Student: Which surface does this 74-residue minibinder cover on its target, a HigA2-like helix-turn-helix domain-containing protein from Pseudomonas?

Target: MNIERSTGNVYADLGLQGADEMLIKSGYATKMAALIKTANLNESEAAQITGITLETLSQILRGKFRDLSVATMEDYHRRMKEIGI

Starting binder: SLLAELLIKIYKETGLQPTNNEFVRIFKEFKKEKGLSQREIEELYAMFLIFYHKFVKKIKAGKAREVLMRYLNQ

The predicted pose of the binder on its target:
């Protein structure tokens, strides 16, 4: 009996396109969410400080980042780290 | 909410710490049960990761259970 095995990338295991990039972007999204929580900020405050639009940040935190590039997600995470959130 | 229903399913079937294989099975079953599109399950998984990292991973197992039970008792 063959047991379904995870590849370590659930996006790939679910058959979703661009799974490698989605995994990388999800990593940035989770790190950004953690930074915001640690800084005790709401989404509006985090957007204001980083210069990311509230709409974009809200979409990222709701899992909607397929249309954003890896480079964009990395830049957003870097902004949060450099500002000292 | 869909995330809350998913968390209930994970808890009932595997407890708080399912294996990766159990995650994949549960997500595929949930997608089928709710008639979710590829995009919808993608977004749900991303929301799950953000929630888990934000609340469950940073909290001791007992406290994480309390957080989940609070959502379940809404």
């Amino acid at each position: 009996m063959n047991i379904e095995r995870s590849t370590g990338n659930v996006y790939a295991d679910l058959g979703l396109q661009g799974a490698d990039e989605m995994l990388i972007k999800s990593g940035y999204a989770t790190k950004m969410a953690a930074l915001i929580k640690t800084a005790n900020l709401n989404e509006s405050e985090a957007a204001q400080i980083t210069g990311i639009t509230l709409e974009t940040l809200s979409q990222i935190l709701r899992g909607k980042f397929r249309d954003l590039s890896v480079a964009t997600m990395e830049d957003y995470h870097r902004r949060m780290k450099e500002i000292g959130i | 909410s869909l995330l809350a229903e998913l968390l209930i399913k994970i808890y009932k079937e595997t407890g708080l710490q399912p294996t990766n294989n159990e995650f994949v099975r549960i997500f595929k079953e949930f997608k089928k049960e709710k008639g979710l599109s590829q995009r919808e399950i993608e977004e749900l998984y991303a929301m799950f990761l953000i929630f888990y990292h934000k609340f469950v991973k940073k909290i001791k197992a007992g406290k994480a259970r309390e957080v989940l039970m609070r959502y379940l008792n809404q």

Tutor: Binder helices 2 and 3 cover a largely hydrophobic patch, including target V10, Y11, L14, L61 and F65, along with charged K37, K64 and R66. All structures and outcomes here are computed predictions, untested by experiment.

Student: Binder A46 rests against target G63 and F65. Quick check on A46->N: gain, loss, or wash?

Tutor: A large predicted gain, and it is carried forward. Asparagine keeps both contacts and hydrogen-bonds to target Y11 and the G63 backbone. Its amide probably helps by reaching both partners.

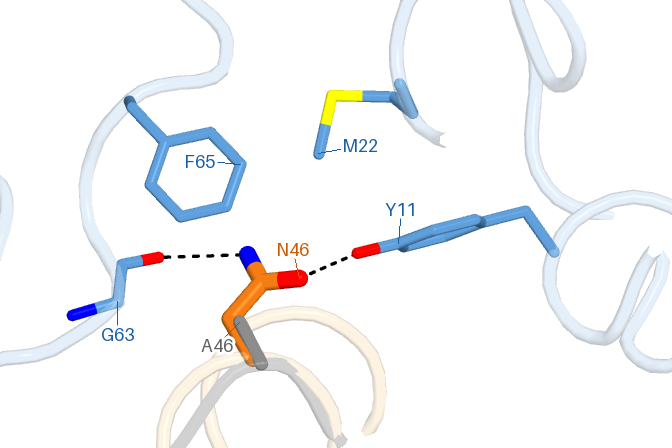
A46->N, with the old side chain gray, the new one orange, and target Y11, M22, G63 and F65 blue. Only one of the repeated predictions is pictured each time, with dashes for its possible hydrogen bonds; the text goes by what most predictions agree on, which may be fewer bonds.

Student: Binder F55 and K58 have no lasting target contact. Does binding survive F55->N + K58->E intact?

Tutor: Yes, and predicted binding improves greatly, so both stay. N55 hydrogen-bonds to target K37, as does binder K54's backbone, while E58 grazes it. More polar, less positive surroundings plausibly suit that lysine, though neither mutation is isolated.

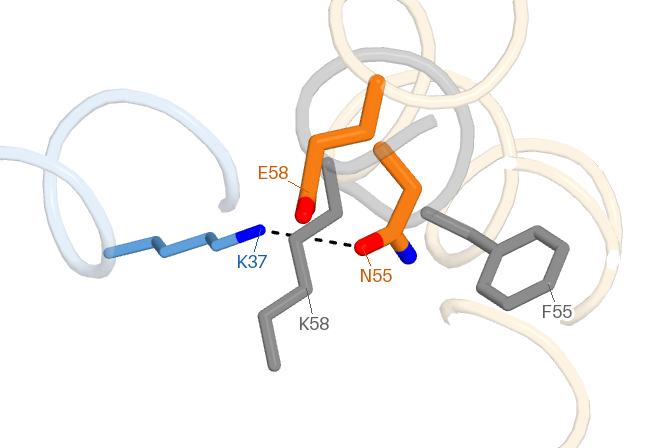
F55->N + K58->E beside target K37.

Student: Binder Q38 touches target L16 and hydrogen-bonds to the G15 backbone. Does Q38->D improve or worsen binding?

Tutor: Neither; it looks neutral in the prediction and is set aside. Aspartate keeps only the L16 contact, and binder K28 also loses a hydrogen bond. A new salt bridge from binder R39 to target D67 may compensate.

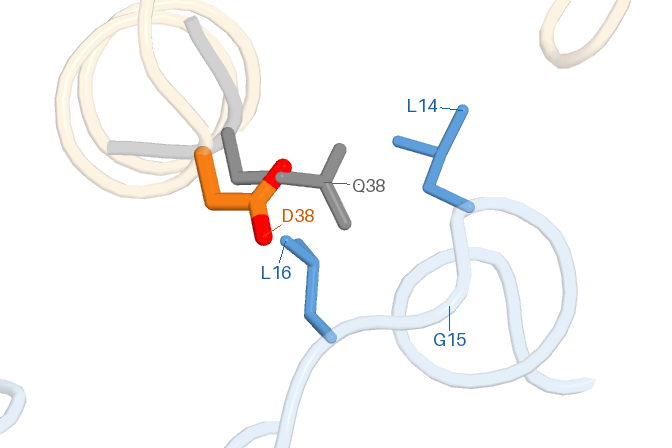
Q38->D with target L14, G15 and L16.

Student: Binder N21 hydrogen-bonds to the backbone of target S6. Can N21->K be regarded as beneficial?

Tutor: No, it is predicted to be inconsequential and is not kept. Lysine finds no steady partner, suggesting that the lost bond contributes little.

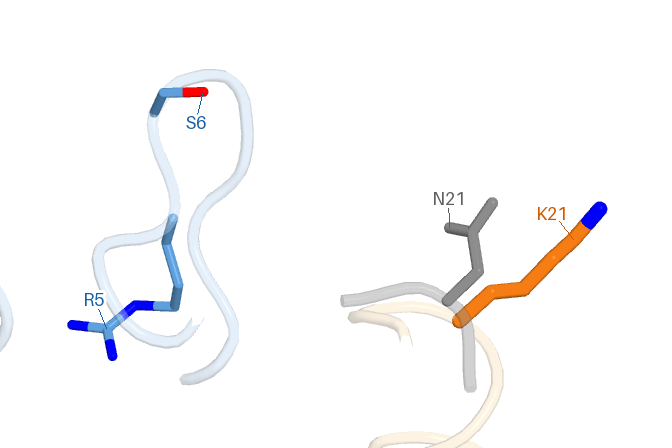
N21->K near target R5 and S6.

Student: Binder F23 touches target V10, F27 touches target L14, and Q38 meets target G15 and L16. Is F23->M + F27->L + Q38->D a gain, loss, or wash?

Tutor: A predicted gain, and all three join the best design so far. The new residues still meet V10, L14 and L16, but the binder shifts, losing three hydrogen bonds to the target backbone while its R39 pairs with target D67. Since Q38->D alone is neutral, the slimmer hydrophobic side chains may fit better, though their shares are unknown.

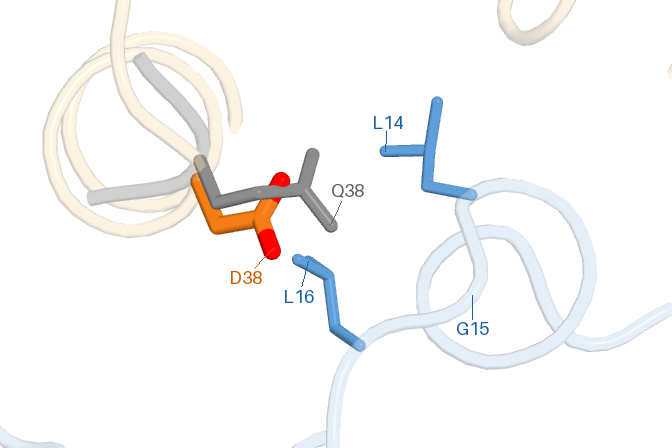
Q38->D, one of this variant's mutations, with target L14, G15 and L16.

Student: Binder M23 touches target V10, and N46 bonds to target Y11 and G63. Does binding survive M23->L + N46->W intact?

Tutor: No, predicted binding weakens, so neither stays. L23 loses V10, and the binder shifts. Tryptophan touches more of the target and hydrogen-bonds to its S26 backbone and T30, but gives up asparagine's bonds. Extra bulk may be a poor substitute, although M23->L could share the blame.

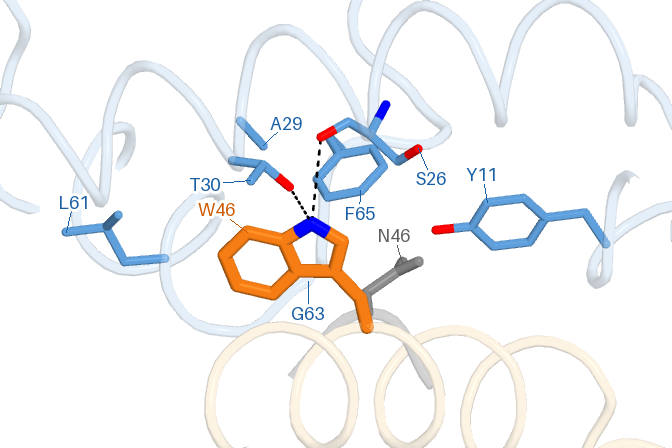
N46->W among target Y11, S26, T30, L61, G63 and F65.

Student: Binder N20 bonds to target S6 and G8 and touches V10; binder I50 meets target L61, and V67 has no steady contact. Does N20->H + I50->V + V67->A improve or worsen binding?

Tutor: Neither, by prediction, and none is kept. Histidine lies against target G8, N9 and V10 and bonds to D13, perhaps an even trade. Valine only brushes target T30, A33 and L61, while A67 stays off the interface.

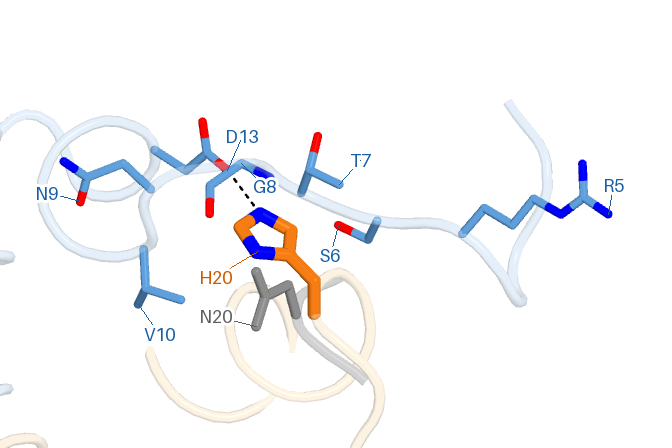
N20->H with target S6, G8, N9, V10 and D13.

Student: Binder P18 grazes target I3, D38 touches target L16, and N46 bonds to target Y11 and G63. Is P18->S + D38->P + N46->I beneficial?

Tutor: No, it is predicted to be detrimental and is dropped. Serine loses I3, proline scarcely reaches L16, and the bridge to target D67 disappears. Isoleucine keeps asparagine's neighbours but cannot make its hydrogen bonds, a likely cause that this combination cannot isolate.

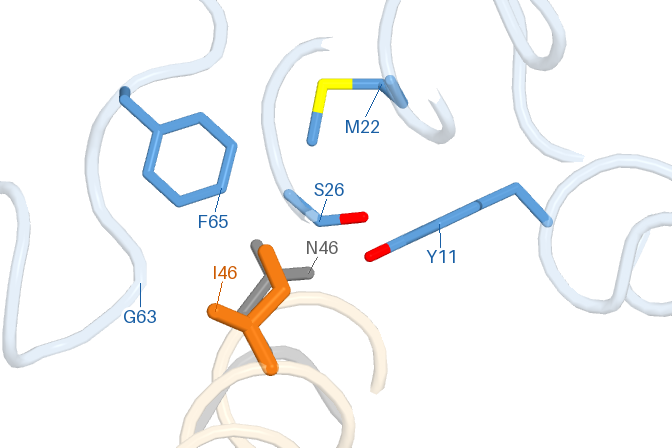
N46->I with target Y11, M22, S26, G63 and F65.

Student: Binder R39 pairs with target D67 but lies against the target's like-charged R66; N55 bonds to target K37. R39->H + N55->E: gain, loss, or wash?

Tutor: A predicted wash, so neither is kept. Histidine loses arginine's contacts, while glutamate forms a salt bridge with K37. The effects may be small, or may cancel.

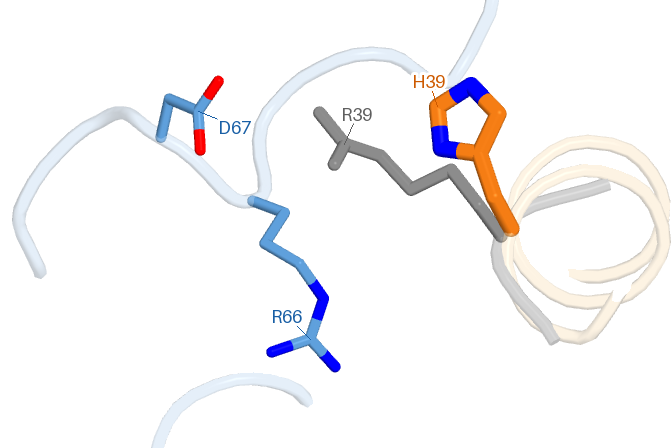
R39->H near target R66 and D67.

Student: Binder N20 still bonds to target S6 and G8. Does binding survive N20->H alone?

Tutor: Yes, intact in the prediction, though N20 stays. Histidine again bonds to target D13, and binder E58 gains a salt bridge with target K37. The two arrangements seem comparable.

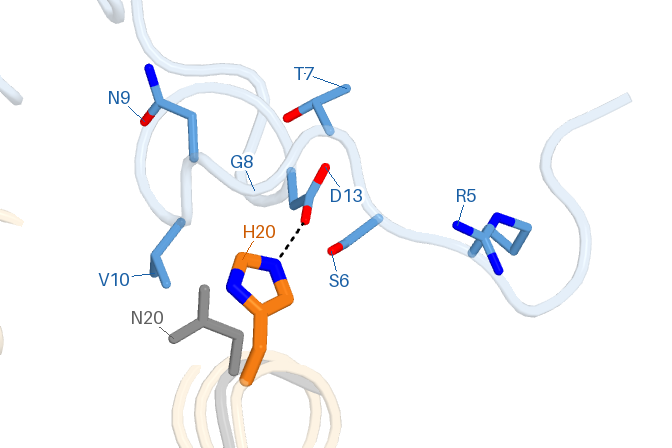
N20->H beside target S6, G8, N9, V10 and D13.

Student: With binder R39 against target R66 and D67, does R39->K improve or worsen binding?

Tutor: Neither; predicted binding holds, and R39 remains. Lysine makes no lasting contact. Losing attraction to D67 may be balanced by less repulsion from R66.

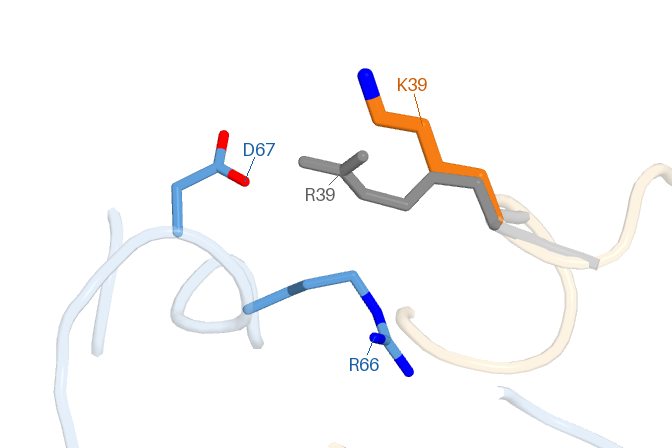
R39->K near target R66 and D67.

Student: Besides R39's contacts, binder H53 touches target I3 and T30, and E58 skims target K37. Can R39->N + H53->T + E58->Y be called beneficial?

Tutor: No, it is computed to be inconsequential and is left out. Threonine keeps T30, while N39 and Y58 have no steady partners. The lost contacts appear dispensable.

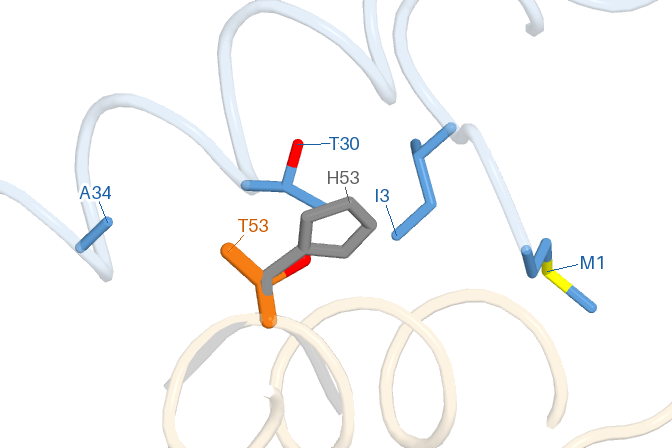
H53->T with target M1, I3, T30 and A34.

Student: Back to binder M23, on target V10, and N46, bonded to target Y11 and G63. Is M23->L + N46->T a gain, loss, or wash?

Tutor: A predicted loss, so both are dropped. Threonine bonds to Y11 but not to the G63 backbone, perhaps being too short to span them. However, L23 again loses V10, and contacts with target L14, R66 and D67 are lost too, so the cause is uncertain.

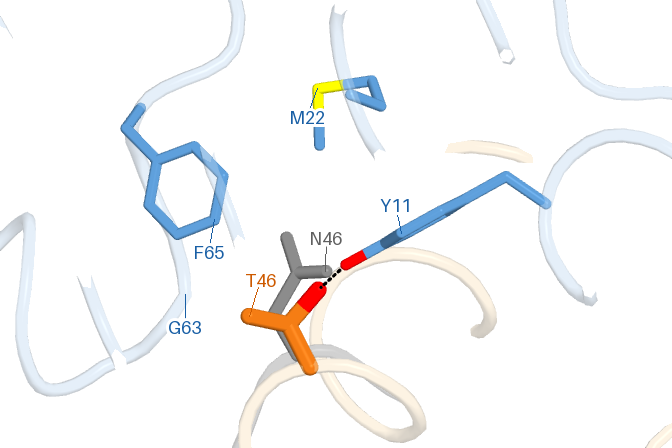
N46->T with target Y11, M22, G63 and F65.

Student: Binder R39 still meets target R66 and D67. Does binding survive R39->W intact?

Tutor: Yes, it is predicted intact, with no gain to carry forward. Tryptophan does not settle on the target, further suggesting that this position adds little.

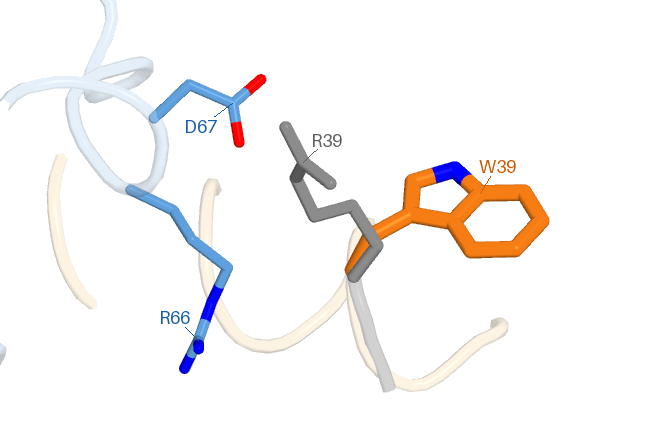
R39->W near target R66 and D67.

Student: Binder Y52 has no stable target contact. Does Y52->E improve or worsen binding?

Tutor: Neither, as modelled, and Y52 stays. Glutamate also lacks a partner, which probably explains the tolerance.

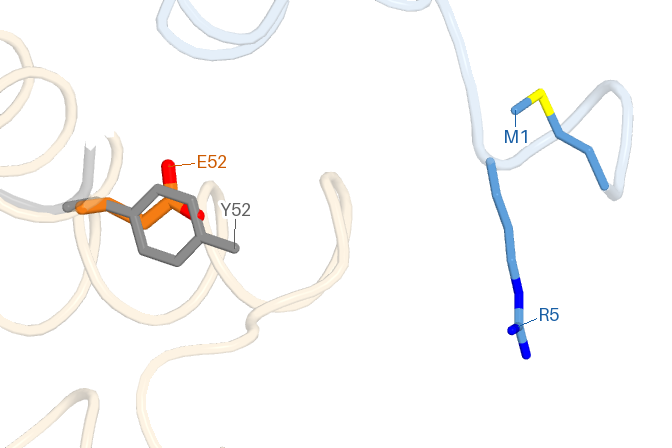
Y52->E with target M1 and R5.

Student: Binder I50 touches target L61, Y52 has no partner, and N55 bonds to target K37. Is I50->K + Y52->F + N55->L beneficial?

Tutor: No, it is predicted to be strongly detrimental. Lysine touches target A33 and L61 and bonds to the L61 backbone, while F52 and L55 make no steady contact. Binder K54 also loses its A33 contact and backbone bond to K37. Placing a charge among hydrophobic residues and removing K37's hydrogen bonds could both hurt.

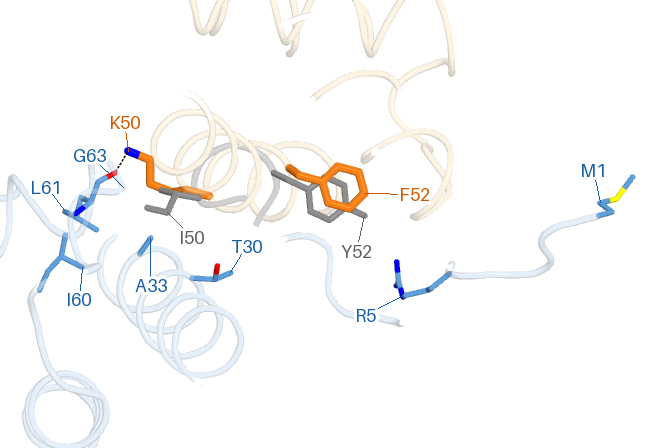
I50->K + Y52->F with target residues including T30, A33, I60 and L61.

Student: Which design ranks best overall?

Tutor: The one carrying F23->M + F27->L + Q38->D + A46->N + F55->N + K58->E, predicted to bind far better than the start.

Its sequence: SLLAELLIKIYKETGLQPTNNEMVRILKEFKKEKGLSDREIEELYNMFLIFYHKNVKEIKAGKAREVLMRYLNQ

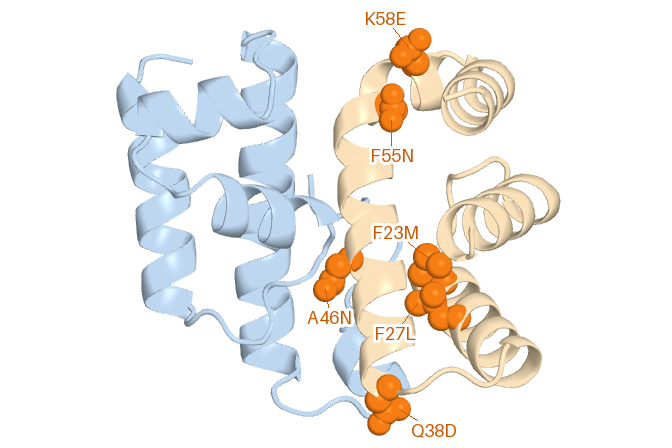
The final complex, target pale blue and binder pale orange, with side chains that differ from the start as orange spheres.

Student: What does this target want from a binder?

Tutor: The predictions most clearly favor asparagine at binder position 46, bonding to target Y11 and the G63 backbone. They also favor a polar partner for target K37, asparagine or glutamate at 55, and medium-sized hydrophobic residues at 23, 27 and 50, facing target V10, L14 and L61, though that evidence comes from combined mutations. Binder E42 and E43 form salt bridges with target R66 and K64, but are never varied. Binder positions 20, 21, 38, 39 and 52 tolerate the single mutations tried.

The predictions argue against side chains at 46 that cannot make both hydrogen bonds, and against combining a charge at 50 with a hydrophobic residue at 55.